# A helical minibinder against the G domain of Obg

The target was the OBG-type G domain of the GTPase Obg from Synechococcus sp. Its site combined a largely hydrophobic patch of strands and loops with a neighbouring helix bearing charged side chains. A 69-residue minibinder met this surface mainly through its helices 1 and 3.

Target sequence: AEVGIIGLPNAGKSTLISVLSAARPKIADYPFTTLIPNLGVVRRPTGDGTVFADIPGLIAGAAQGAGLGHDFLRHIERTRLLIHLVDGGAEDPLLDLRVVEKELEAYGHGLVERPRILVINKQELIQEEDLDAIVSALTEASGRTPLLVSAAMNRGLDDMLDRVWSELG

Starting binder sequence: QLSPEQEEIYEFYAEYYKGTPAEKEVLEVLEKTEEEYSGSSPEEFVEELNKRLEELMKEMEEEEKRRRQ

Predicted complex (target, then binder):
Amino acid sequence: AEVGIIGLPNAGKSTLISVLSAARPKIADYPFTTLIPNLGVVRRPTGDGTVFADIPGLIAGAAQGAGLGHDFLRHIERTRLLIHLVDGGAEDPLLDLRVVEKELEAYGHGLVERPRILVINKQELIQEEDLDAIVSALTEASGRTPLLVSAAMNRGLDDMLDRVWSELG
Amino acid sequence: QLSPEQEEIYEFYAEYYKGTPAEKEVLEVLEKTEEEYSGSSPEEFVEELNKRLEELMKEMEEEEKRRRQ
């Protein structure tokens, strides 16, 4: 896949792929299905398709050798661009960001150097008075100015995709 | 024969499960889906493949539970 989506389980990665690809990803509440990568095809305005992947397993133990482990990690290495999705409605989005960044650092294999777009999802859950503080905190911690989207309400996605296409060339 | 997008999807899942206990069964699902859906859009291909992989993993988990009894 050219684009990988990373983030904690509650960040909305499956919803994002579903909305972007027009393909309906499956929904499964079983624990084992969290280990099945969810792929979608996202079309550029020119009609060309780009494969996006929801990358499971990275957070919960890739650095410790748990989960799918080494064979899956080779596929992450083929990804050209990462979308780091953070739940804007989370109790502590900054902590969520740092957990994922630590897992990327611990994993290694060039992932921290991979181009990354930081995206705050579920913007509709963020109180107006808190927005500037959240954006500022995530920017300072990551060095990346986050984009704001709502996958569920289909907001901000065109701007995010424009950035993706710009990064992929 | 697969489009470039379908081929990328096929290869991703094949490599993802390589070396796991599910490798053989996943390859069978991939091959069957290719035979039946290669003429479909990449979106239809991945949707069907995701469905079949979910069904496979559910069946394998239920079989594992039965073996432990």

All structures and outcomes were computed predictions, and none was confirmed by experiment. Each design was made from, and compared with, the best one so far, called the reference.

## Helix 1 and the hydrophobic patch

The first design carried Y16I in helix 1. The tyrosine had hydrogen-bonded to the backbone of target L35 and rested against L35, P37, L68 and F72. With Y16I, the binder was predicted to grip the target worse, and tyrosine stayed. No reliable bound arrangement emerged, but a short, branched side chain plausibly could not span the patch as a ring did.

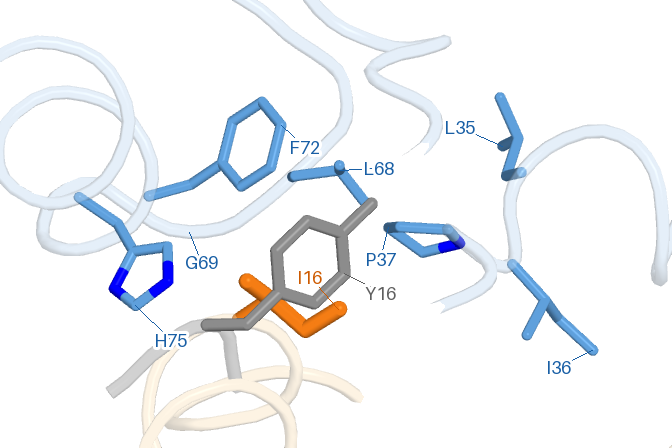
Y16I near target L35, P37, L68 and F72, with the old side chain gray, the new one orange and target residues blue. Dashes in these pictures mark polar contacts in a single prediction; the discussion ignores those that don't recur across predictions.

E8D shortened a helix 1 glutamate that hydrogen-bonded to the backbone of target A1 and touched target V51. Predicted binding was essentially unchanged, and the substitution was dropped. Aspartate made both of the same contacts, suggesting that the extra length mattered little.

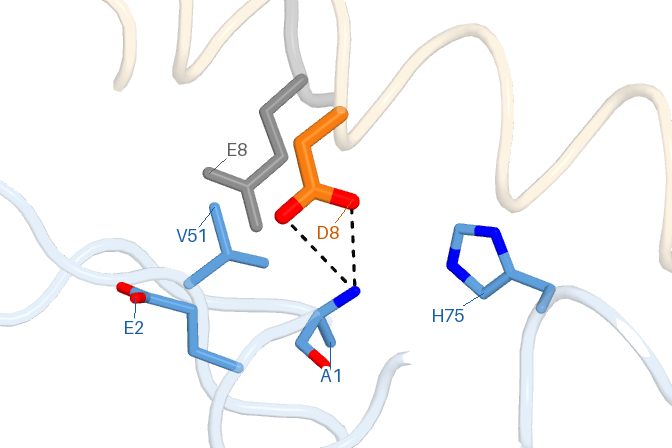
E8D beside target A1, E2 and V51.

## Helix 3, from strand to loop

E43Y replaced a glutamate early in helix 3 that lay against target V41 and formed a salt bridge with target R43. The variant was predicted to perform worse than the reference and was set aside. It could not be placed with confidence, so lost charge and added bulk both remained possible causes.

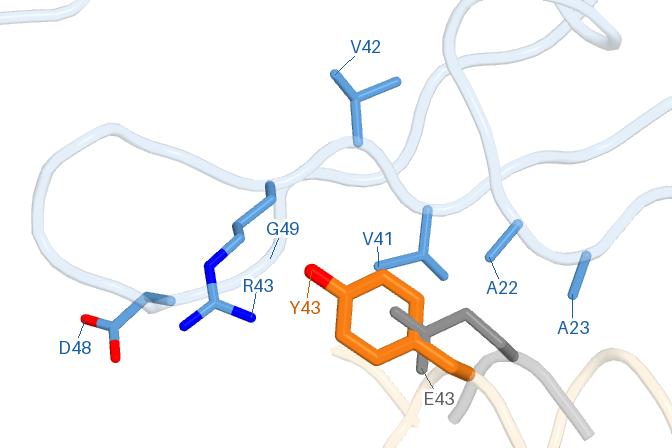
E43Y near target A22, V41 and R43.

E43Q exchanged the same salt-bridging glutamate for its neutral amide. This binder was modelled to grip the target better and became the reference. Glutamine gave up the salt bridge and hydrogen-bonded to the backbone of target V41. An amide can donate a hydrogen bond where a carboxylate cannot, which may have suited this strand.

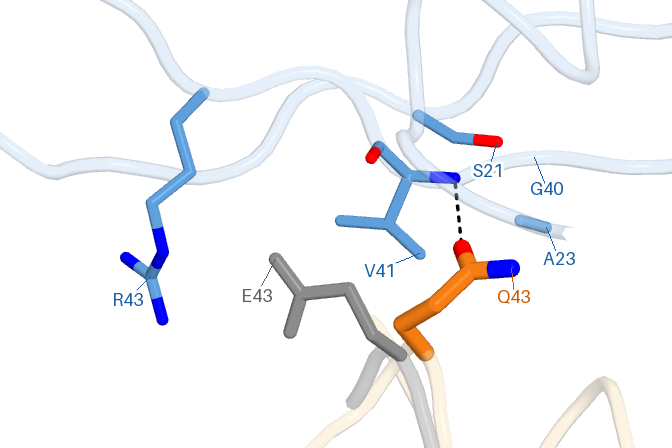
E43Q alongside target G40, V41 and R43.

E54Q+K58A altered two residues farther along helix 3, where E54 leaned on target I36 and K58 only grazed target F32. Computed binding stayed about level, and neither change was kept. Q54 still met I36 and A58 lay against F32, so neither original charge appeared essential beside this target loop.

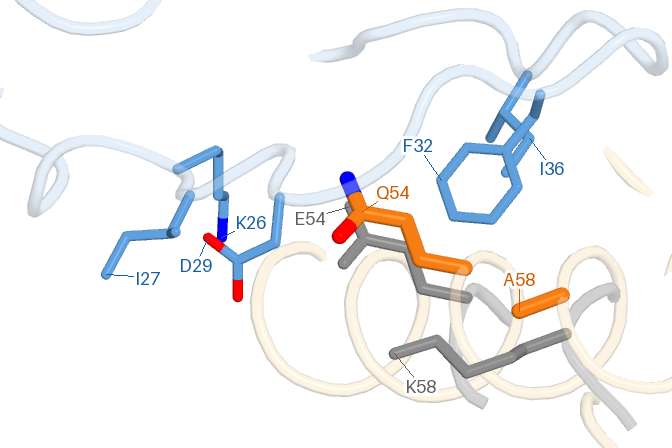
E54Q+K58A near target K26, F32 and I36.

Q43H put a ring in place of the glutamine that bonded to the backbone of target V41. The variant performed far worse than the reference in the prediction, and glutamine remained. No dependable complex was available to explain the drop. Taken with the tyrosine result, it suggested that rigid aromatic rings fitted poorly here.

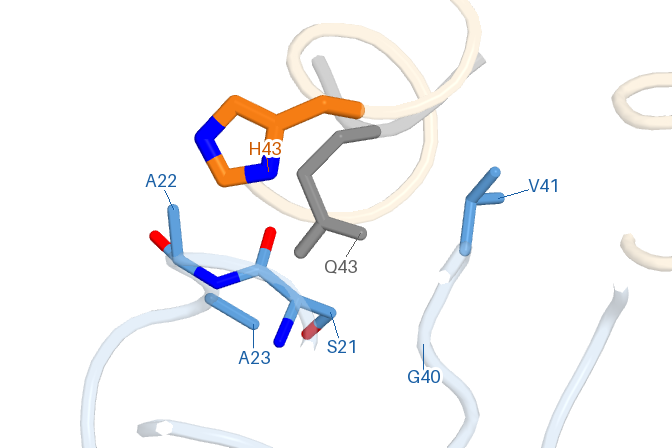
Q43H beside target S21, A23 and V41.

K58A was then made alone, removing the lysine that brushed target F32. The predicted grip was about the same, and the reference stood. Alanine had no persistent target contact in this model, consistent with a peripheral position that contributed little.

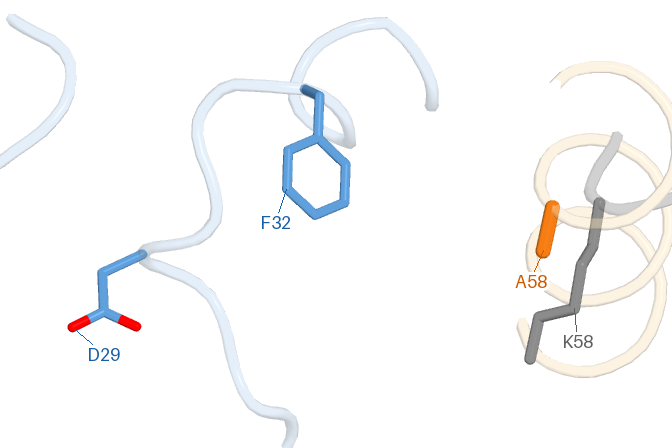
K58A near target D29 and F32.

## Contacts across both helices

Y16F removed the hydroxyl from a tyrosine that, in this reference, contacted target P37 and F72. Modelled binding was much the same, so tyrosine was retained. Phenylalanine nestled among target L35, P37, P56, L68 and F72. The ring therefore seemed to be the useful part, with the hydroxyl dispensable.

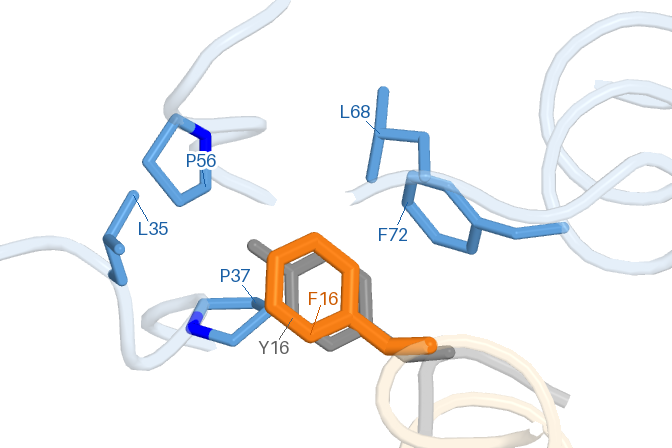
Y16F among target L35, P37, P56, L68 and F72.

E54Y placed an aromatic residue where glutamate had rested on target I36. The variant was predicted to perform on par with the reference and was not adopted. Tyrosine lay against target Y30 and F32 instead, apparently trading one loop contact for others of similar worth.

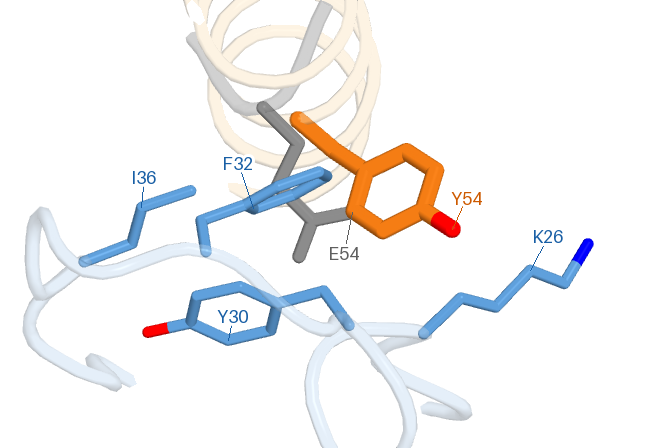
E54Y near target Y30, F32 and I36.

Q43I replaced the amide that bonded to the backbone of target V41 with a branched hydrocarbon. This binder was expected to grip about as well, and glutamine stayed. Isoleucine touched target A22, V41 and R43, but the binder sat differently on the target. Nonpolar contact may have compensated for the hydrogen bond, although the shift made that reading uncertain.

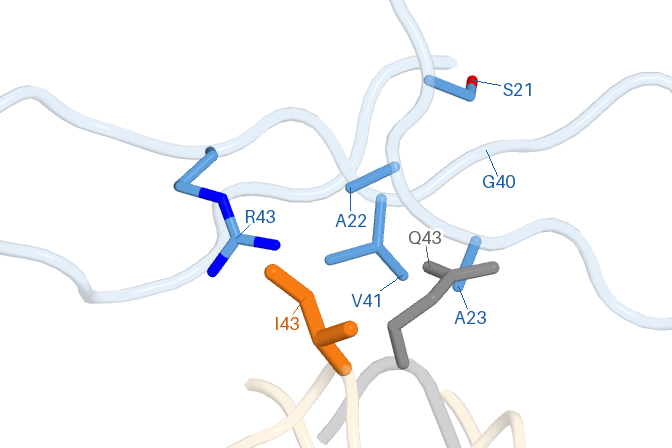
Q43I beside target A22, V41 and R43.

Y16I was tried again, now alongside Q43, removing the ring that met target P37 and F72. Predicted binding was severely impaired, and the design was discarded. Once more, no trustworthy placement emerged. Since phenylalanine had been tolerated, this position probably needed the reach and flat face of a ring as well as hydrophobicity.

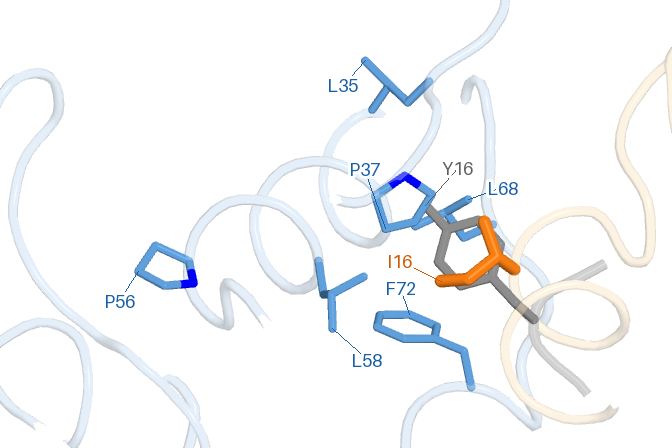
Y16I among target P37, P56, L68 and F72.

## The target-facing side of helix 3

Q43E+M57F restored the original glutamate and changed a methionine late in helix 3. Q43 had bonded to the backbone of target V41, while M57 lay across target F32, T34 and I36. The variant was computed to perform worse than the reference and was not kept. E43 regained its salt bridge with target R43, and F57 touched target T34 and I36 but not F32. Undoing the favourable E43Q could itself have explained the decline, so phenylalanine could not be singled out.

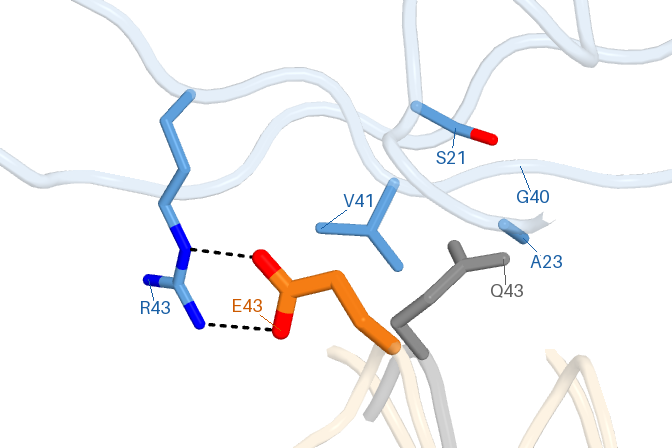
The Q43E substitution of Q43E+M57F, near target V41 and R43.

Q43E+N50Q paired the same reversal, again giving up the amide at target V41, with a longer side chain in the middle of helix 3. There N50 had only skimmed target K26, I36 and P37. With this pair, the binder was predicted to grip better, and it became the reference. E43 again paired with target R43, while Q50 hydrogen-bonded to target N38 and to the backbone of target L39.

This design differed from the starting binder only by N50Q, yet it surpassed a reference that had already beaten the start. That comparison pointed to Q50, whose extra methylene probably let the amide reach both partners on the strand.

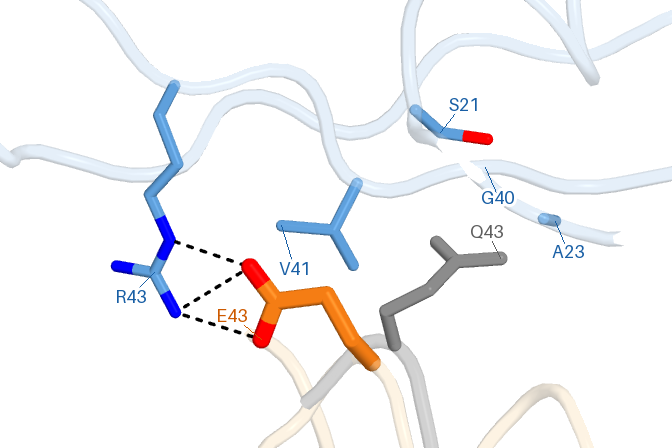
The Q43E substitution of Q43E+N50Q, near target V41 and R43.

## The target's charged helix and long loop

E15D shortened a helix 1 glutamate that touched target D71 and H75 and hydrogen-bonded to the latter. Predicted binding improved, and D15 was carried forward with Q50. Aspartate kept those contacts, met target F72 and formed a salt bridge with target R74, while binder Y16 gained contact with target L68. The shorter side chain seemed to position its charge well enough to outweigh the nearby negative charge of target D71.

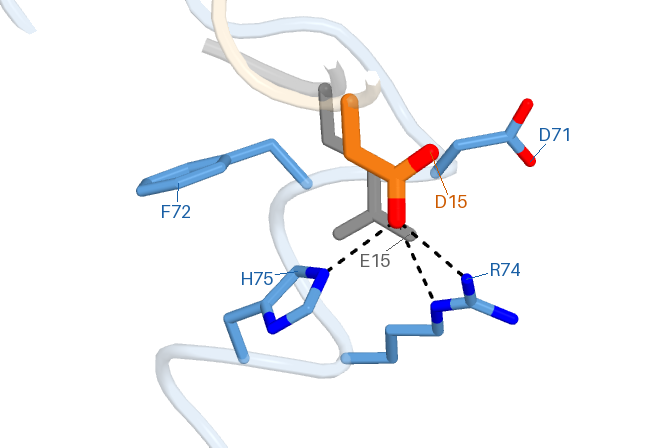
E15D beside target D71, F72, R74 and H75.

E55L changed a helix 3 glutamate that had no lasting contact with the target. The variant was modelled to perform on par with the reference and was left behind. Leucine found no steady partner either, presumably because this position lay outside the binding face.

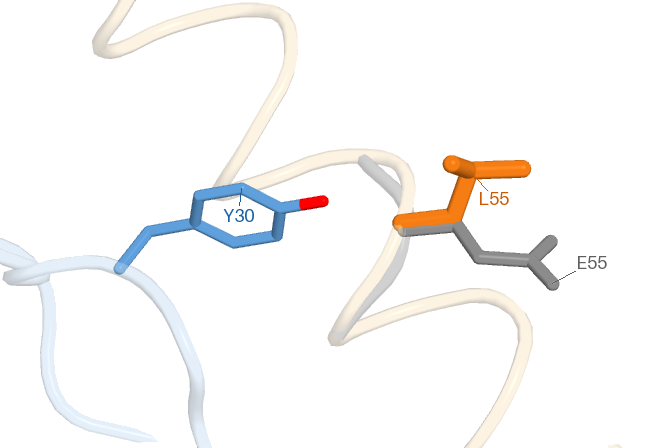
E55L shown with target Y30.

E54W introduced a large ring system at a residue that touched target I36 and hydrogen-bonded through its own backbone to target Y30. The computed grip was about the same, so glutamate stayed. Tryptophan spread over target K26, A28, Y30, F32, T33 and I36. These contacts did not explain the lack of gain, though glutamine and tyrosine had likewise made little difference here.

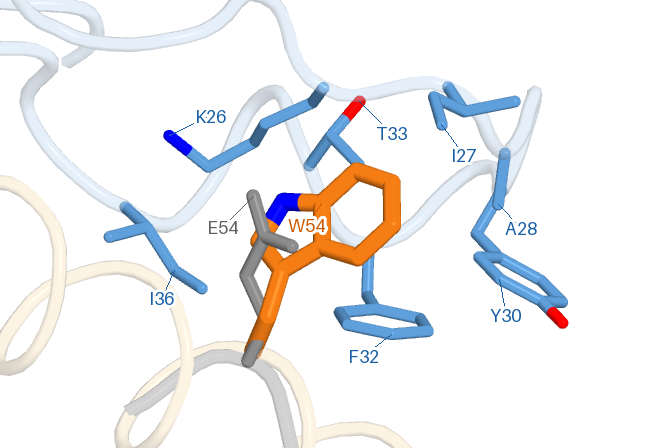
E54W among target K26, A28, Y30, F32, T33 and I36.

D15W removed the aspartate that paired with target R74 and hydrogen-bonded to target H75. Binding was predicted to be impaired, and aspartate was retained. Tryptophan still touched target D71, F72 and H75 and bonded to the backbone of D71, but the salt bridge and the H75 hydrogen bond were gone. Binder F12 also lost contact with target I55 and F72, and binder Y16 with target L68, so the bulk may have disturbed neighbouring packing.

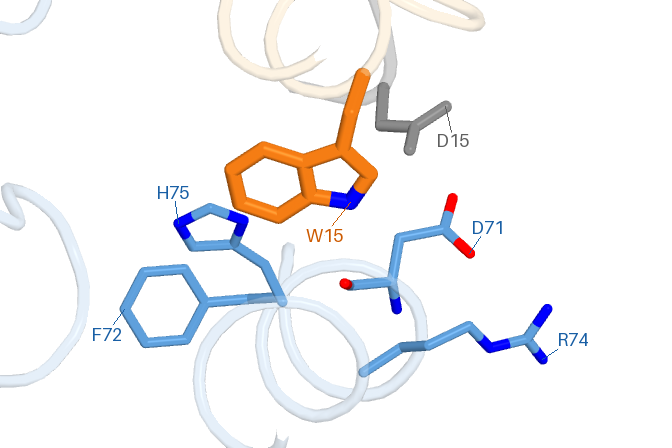
D15W beside target D71, F72, R74 and H75.

M57K put a charge where methionine had rested on target T34 and I36. The variant was expected to perform worse than the reference and was rejected. Lysine hydrogen-bonded to the backbones of target A28 and T34 and contacted D29, Y30 and I36 in the same loop, while binder Q50 lost its bond to target N38. That loss, or the cost of partly burying a charge, may have outweighed the new contacts.

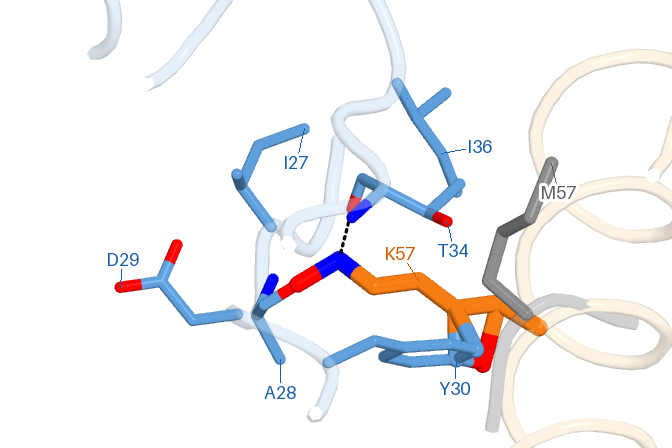
M57K near target A28, Y30, T34 and I36.

## The whole interface

The best design carried E15D+N50Q, with position 43 back at its original glutamate. It was predicted to bind far better than the start, although confidence in its modelled interface was only moderate.

Final binder sequence: QLSPEQEEIYEFYADYYKGTPAEKEVLEVLEKTEEEYSGSSPEEFVEELQKRLEELMKEMEEEEKRRRQ

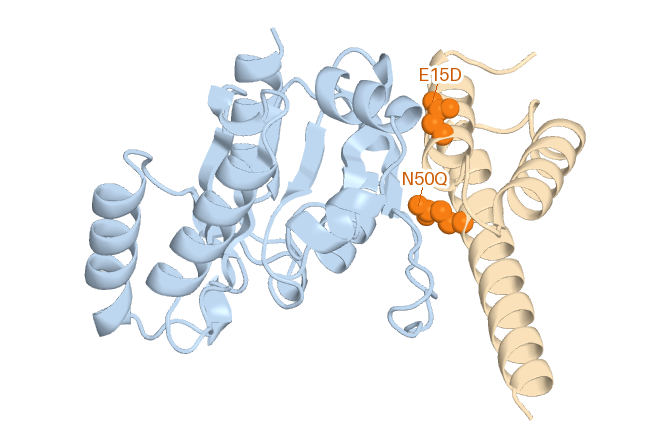
The final complex, with the target pale blue, the binder pale orange and the E15D and N50Q side chains as orange spheres.

The predictions favoured a binder that covered the patch around target P37, L39 and F72 with aromatic side chains from helix 1. Position 16 accepted tyrosine or phenylalanine, while binder F12, Y13 and Y17 shared that surface but were never varied. Beside this core, the preferred polar residues had a particular length: a short aspartate at 15 for target R74 and H75, and a longer glutamine at 50 for target N38 and the L39 backbone. Methionine remained the choice at 57, against target T34 and I36. Glutamine was favoured over glutamate at 43, but was never combined with Q50.

The predictions argued against isoleucine at binder position 16, tyrosine or histidine at 43, tryptophan at 15 and lysine at 57. The substitutions tried at 8, 54, 55 and 58 made little computed difference, even when a larger side chain touched more of the target.